Researcher: The surface this nanobody covers combines a helical stretch rich in charged side chains with a largely hydrophobic patch of strands and helices. It belongs to N-acetylserotonin O-methyltransferase-like protein isoform X2, from Apocrita.

The target sequence, possibly a single domain: MLESTVQVLASGRTILASGSPRRQDIMRHLRINAEVVPSLYDEKLDRSKYKGHGEYVQDIAKYKVHEVYERLKGDLVPPSLIIGGDTMVTMGDVIYGKPRSEVEAFQMLSSLANKQHIVYTGVCLKTPKSELQFYEAAKVKFGDISEKQIREYIKTGIKQEATVFRV

The starting nanobody, our first baseline: EVQLVESGGGLVQPGGSLRLSCAASGGTISLDPSGWFRQAPGKEREFVAAIDLELFALAYADSVKGRFTISADNSKNTAYLQMNSLKPEDTAVYYCAKILLNRFVDWGQGTLVTVSS

Structure prediction before any mutation:
């Protein structure tokens, strides 16, 4: 449903307000011809003013989209659709960001091992006349793995994140 | 479309090790997240392992836990499957696939692993 709606809306000049390779891959998979314009929004939104993680992350997605819209709305051919998103890994009240050291990465991944955590994804779709925003929450699990496997995971050195599948 | 290419398969004795690699060809598609499946002759394709570094997710089939290790190297845009303590029942064609929207997509052609004395 939503994917079909986005594909219909993407018939004109369509912007992906994200530099994320993951979101670019999604656009490609959905066969949406999107022009990539990374948002310059500085994510200094105060988390304490939000009731929950979902509401917080969808507003971050919204402000990313709005920043790009303001830059492009005066173009000769202005955008007909802007798509933005933001993703947040959480367990309870804790938000898991990028660890600053291998020690912190090990402690973080050890705390997630064989436990469920919640990933919130905020989405904003904006046209010149209207705007839709929402979030999705998904339960994921960092599998039951050994200390050695955690250290191998960390050796990638690029991102200190983990995945669990759901259908 | 982007094509995934598996490598590193071959013939190995029981108890041996192999490291499989998966790389994207013909484009700039990320292999984080990605996963591995295998298919033995006359059987259905079965899940082996998957990784998503951004979402802190890592999963293995029970049959390979403790013996296999999945990893990804975003700087090389490559996914790996380290297979240790191999058994004859691990004999199969191994496929890598990209994960998008919690689904496996963009399957590779496969690499044959044979575990035999």

How do the two meet?

Modeller: The binder's CDR1 and CDR3 lie along the target helix carrying R22, D25 and H29, while CDR2 reaches from R22 into the hydrophobic patch. All structures and binding effects here are computed estimates, untested by experiment.

Researcher: Is a candidate with I29->R and I99->W an improvement or a regression in binding?

Modeller: Neither; it is predicted to perform on par, so the baseline stays. Binder I29 only grazes target D25 and R28, and arginine just grazes D25. Neither side chain at binder position 99 makes a lasting contact.

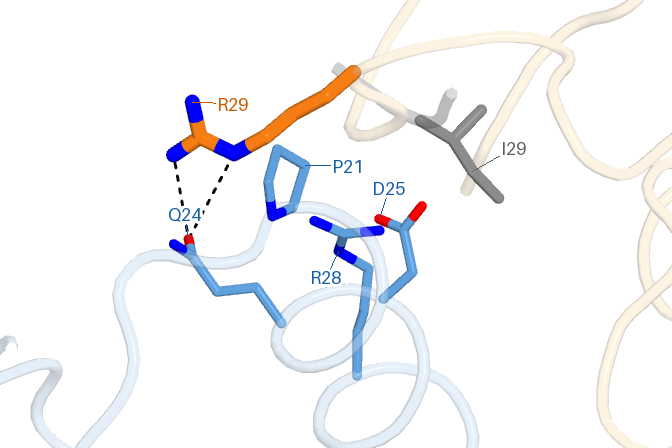
Binder I29->R near target P21, Q24, D25 and R28, with the old side chain gray, the new one orange and target residues blue. Here and below, any dashes link polar atoms that lie close in one sampled model; the text goes by what most predictions agree on, which may be fewer bonds.

Researcher: What do L53->E, L55->H and L101->N do to affinity?

Modeller: They lower predicted affinity sharply and are dropped. The three leucines rest against target Y153 and T156, V119, and I26, respectively. The candidate cannot be placed reliably, but making three hydrophobic contacts polar plausibly costs packing.

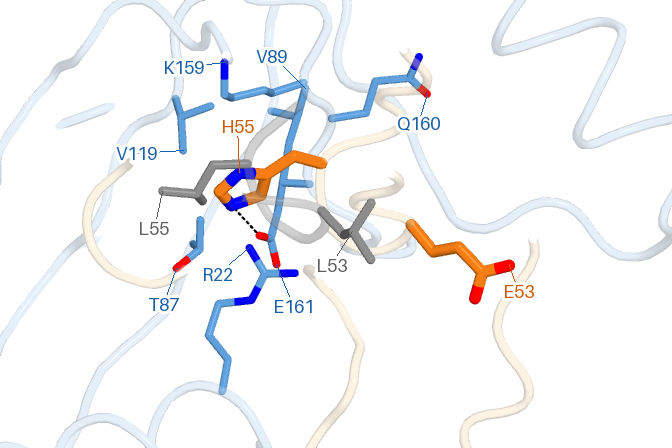
Binder L55->H and L53->E, with target R22, V89, V119 and Q160.

Researcher: Which binds more tightly, the baseline or a candidate with A57->V and L58->S?

Modeller: The baseline, by prediction. Its A57 skims target K141, and its L58 lies against target F142 and I145. The new arrangement is uncertain: serine may be too small and polar, valine may crowd the strand, or both.

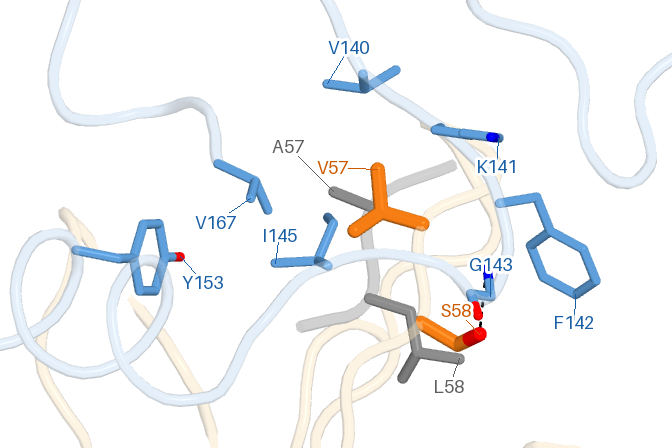
Binder L58->S and A57->V, with target K141, F142, I145 and Y153.

Researcher: Is L100->V a step forward or back?

Modeller: Neither; modelled binding is level, and the baseline stands. Leucine contacts target D25 and H29, whereas valine contacts I26 and H29. The binder shifts and its L101 reaches target E3, apparently an even trade.

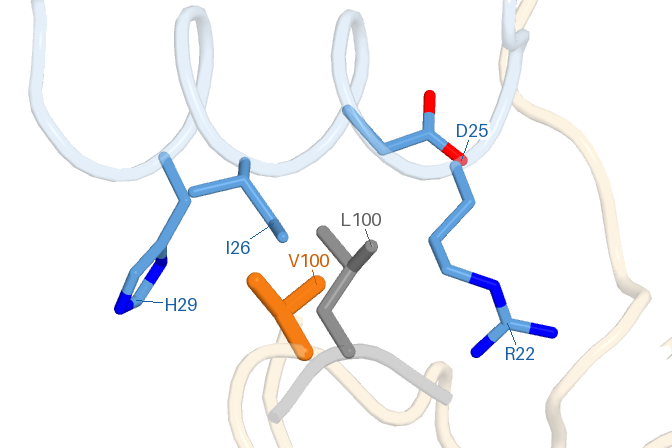
Binder L100->V, with target R22, D25, I26 and H29.

Researcher: How does affinity respond to E54->V, F56->I and L101->I?

Modeller: It is predicted to fall steeply, so none is kept. Binder E54 forms a salt bridge with target R22, binder F56 nestles among target V89, M108, L109 and L112, and binder L101 meets target I26. No dependable pose emerges, though losing both a charge and a well-packed ring is a likely cause.

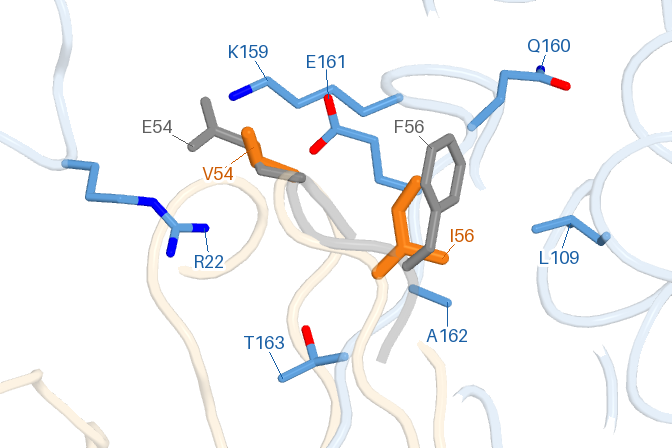
Binder F56->I and E54->V overlaid on the earlier pose, with target R22, L109 and K159 to T163.

Researcher: Between the baseline and a candidate with D52->Y, E54->Y and F104->H, which holds on better?

Modeller: The baseline, by a wide predicted margin. Binder D52 and E54 both pair with target R22, while binder F104 has no stable contact. The new contacts are unresolved, but neutral tyrosines cannot replace those salt bridges.

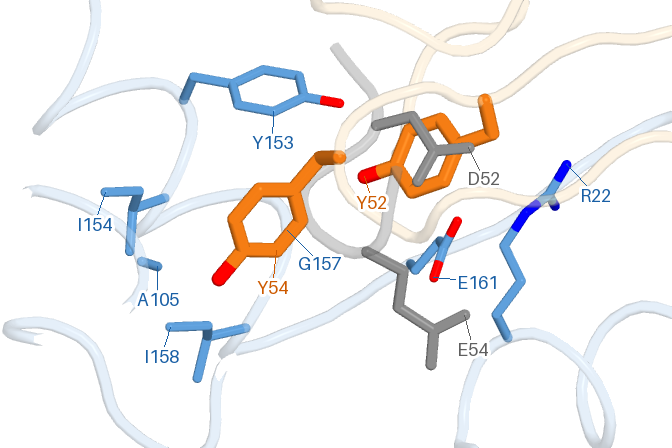
Binder E54->Y and D52->Y, with target R22, Y153, G157 and E161.

Researcher: Is A57->G with L100->V an improvement or a regression?

Modeller: A predicted improvement, and the new baseline. Glycine brushes target V140 and Y153 as well as K141, and valine again trades target D25 for I26. Binder I29 and L101 gain packing with target R28 and E3, respectively, although binder K65 nears the like-charged target K141. Since L100->V alone is neutral, glycine seems to matter, by itself or with valine.

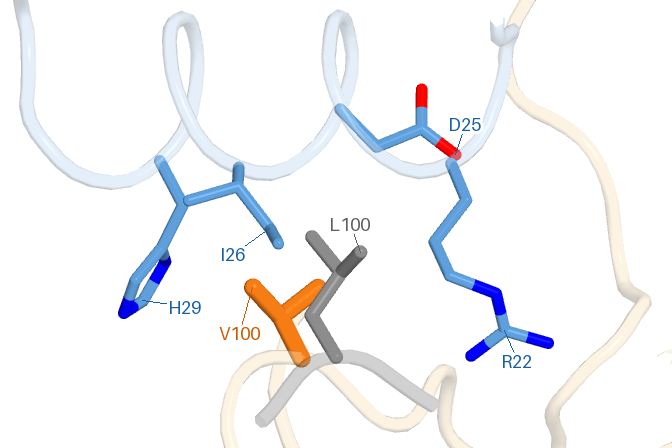
Binder L100->V beside target R22, D25, I26 and H29.

Researcher: What does D52->N do to affinity?

Modeller: It greatly lowers computed affinity and is discarded. Aspartate makes a salt bridge with target R22 and a backbone hydrogen bond to target Y153. Asparagine is nearly the same size yet gives no trustworthy pose, which points to the negative charge as the important feature.

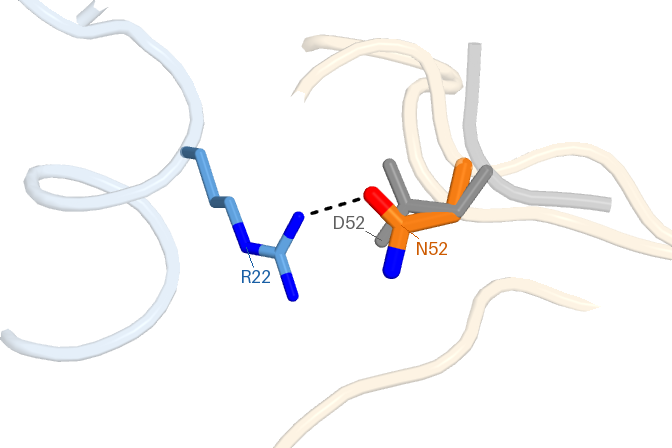
Binder D52->N beside target R22.

Researcher: Compare a candidate carrying I29->S and L53->Q with the baseline. Which is tighter?

Modeller: The baseline is expected to be far tighter. Binder I29 leans on target R28, and binder L53 on target Y153 and T156. The candidate's placement is unclear; polar replacements may weaken that packing, but neither substitution is isolated.

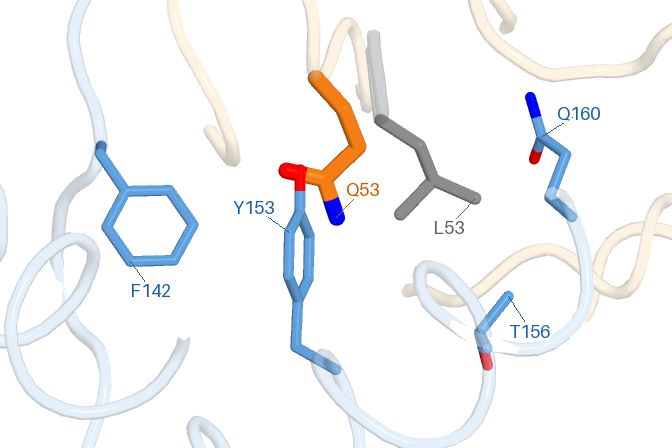
Binder L53->Q overlaid on the earlier pose, with target F142, Y153, T156 and Q160.

Researcher: Does D32->Y improve binding or set it back?

Modeller: It improves predicted binding and is carried forward. Aspartate hardly reaches target R22 and Q160, whereas tyrosine settles against target P21 and D25. The ring probably adds useful surface while removing a negative charge near D25. Elsewhere, binder E1 gains a salt bridge with target R28 and binder N74 a hydrogen bond to target T156's backbone. Against that, binder K98 approaches the positive R28, and binder I29, E54 and L101 lose some packing.

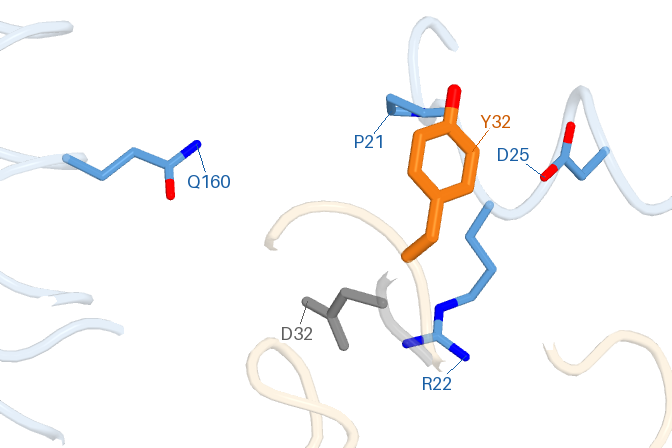
Binder D32->Y, with target P21, R22, D25 and Q160.

Researcher: What happens to affinity with V105->A?

Modeller: It drops in the prediction, so valine stays. Valine sits against target H29, which the shorter alanine scarcely reaches. The effect seems to spread: binder Y32 loses its packing and binder E1 its salt bridge, although binder L53 gains contact with target G157.

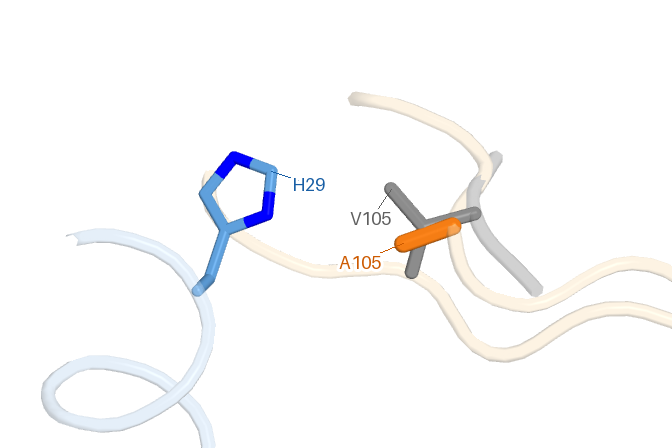
Binder V105->A beside target H29.

Researcher: Which binds more tightly, a candidate with I29->S, P33->A and S34->A, or the baseline?

Modeller: The candidate, as modelled, and it becomes the baseline. Binder positions 29 and 34 have no lasting contact before or after, and position 33 loosens its contact with target R22. The benefit may come from CDR1 resettling: its T28 hydrogen-bonds to target D25, its S30 meets target P21, and its Y32 now covers R22. The recently gained bonds from binder E1 and N74 disappear.

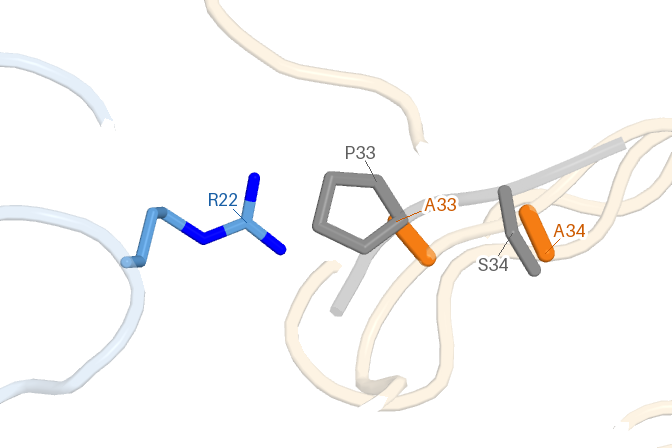
Binder P33->A and S34->A, with target R22.

Researcher: Is N102->R with V105->A a gain or a loss?

Modeller: Neither; predicted binding is comparable, and the baseline is unchanged. Asparagine has no steady partner, and arginine only skims target A138. Binder V105 now merely grazes target H29, which may explain why alanine can lose that contact here without evident cost, though arginine could be compensating.

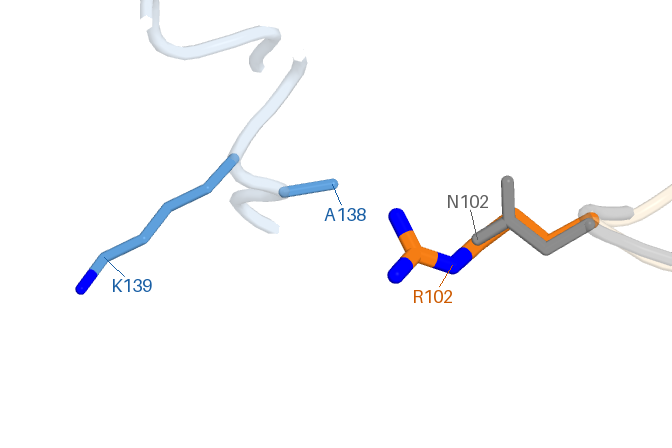
Binder N102->R, with target A138 and K139.

Researcher: What do T28->S, E54->D, F56->R and L58->P do to affinity?

Modeller: They cut predicted affinity heavily and are left behind. In order, the original residues engage the target at Q24 and D25, at R22, at the hydrophobic cluster around L109, and at F142 and I145. Binder L58 also forms backbone hydrogen bonds with target K141 and G143. Without a reliable pose I can only infer causes: arginine brings charge to a nonpolar site, and proline lacks a backbone hydrogen to donate.

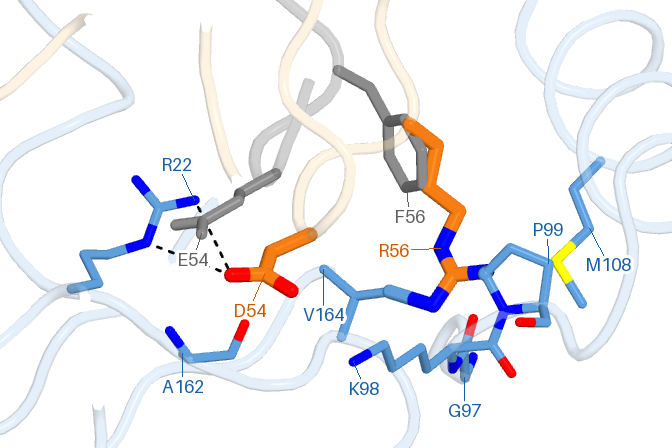
Binder F56->R and E54->D, with target R22, G97, M108 and V164.

Researcher: Set L53->V with E54->T against the baseline. Which is tighter?

Modeller: The baseline, according to the prediction. Valine keeps little of leucine's contact with target Y153. Threonine hydrogen-bonds to target R22 and touches target V164, but gives up the salt bridge, probably a poor exchange. Binder T28 also loses its bond to target D25, while binder F68 gains a backbone bond to target Q149.

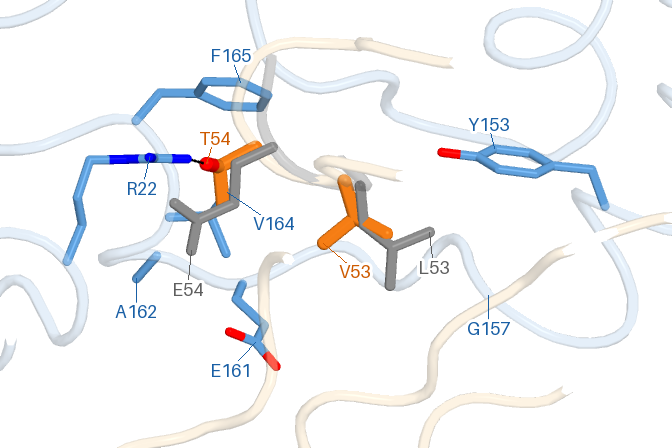
Binder E54->T and L53->V, with target R22, Y153 and V164.

Researcher: Is a candidate with G57->S, I99->R, R103->V and D106->Y an improvement or a regression?

Modeller: A predicted improvement, and all four are kept. Their own contacts don't explain it: binder position 57 still brushes target V140 and K141, and 99 has no steady partner. Binder 103 loses a hydrogen bond to target H29, and 106 a salt bridge with target R28. The gain may lie in the framework, where binder F68, T69 and S71 now engage target Q149, E152 and Y153, respectively. Binder K98 also escapes the like charge of R28, though binder L101 leaves target L30.

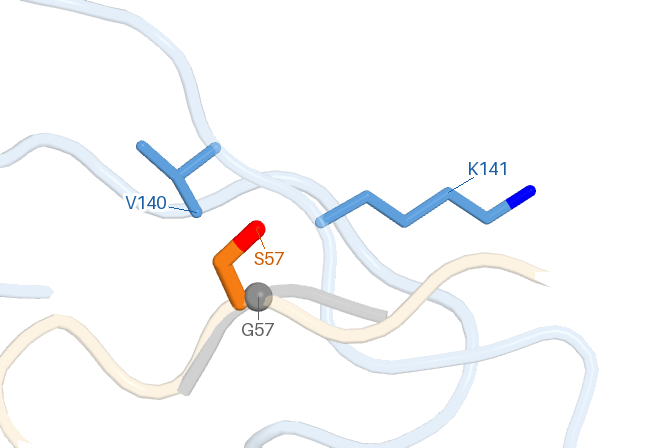
Binder G57->S, with target V140 and K141.

Researcher: Which design comes out best overall?

Modeller: That last candidate, which has a confidently modelled interface and is predicted to bind far better than the start. It carries I29->S, D32->Y, P33->A, S34->A, A57->S by way of glycine, I99->R, L100->V, R103->V and D106->Y.

Its sequence: EVQLVESGGGLVQPGGSLRLSCAASGGTSSLYAAGWFRQAPGKEREFVAAIDLELFSLAYADSVKGRFTISADNSKNTAYLQMNSLKPEDTAVYYCAKRVLNVFVYWGQGTLVTVSS

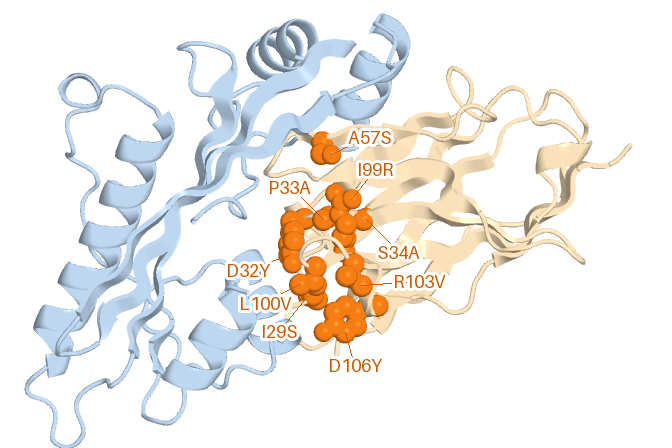
The whole final complex, with the target pale blue, the binder pale orange and side chains that differ from the start as orange spheres.

Researcher: So what does this target want from a binder?

Modeller: The predictions favor acidic side chains at binder 52 and 54 facing target R22, with the cleanest evidence for D52. They also favor a hydrophobic CDR2: leucines at 53, 55 and 58, and F56 in the cluster around target L109, though these are only ever changed alongside other residues.

Along the target helix, they favor tyrosine at binder 32 over target P21, R22 and D25, and leucine or valine at binder 100 beside target H29. Binder T28 and K98 supply polar partners for D25, and framework residues K65, F68, T69 and S71 extend the interface.

They argue against neutralizing the acids, putting polar residues or proline in CDR2's hydrophobic positions, and shortening binder V105 while it rests against target H29.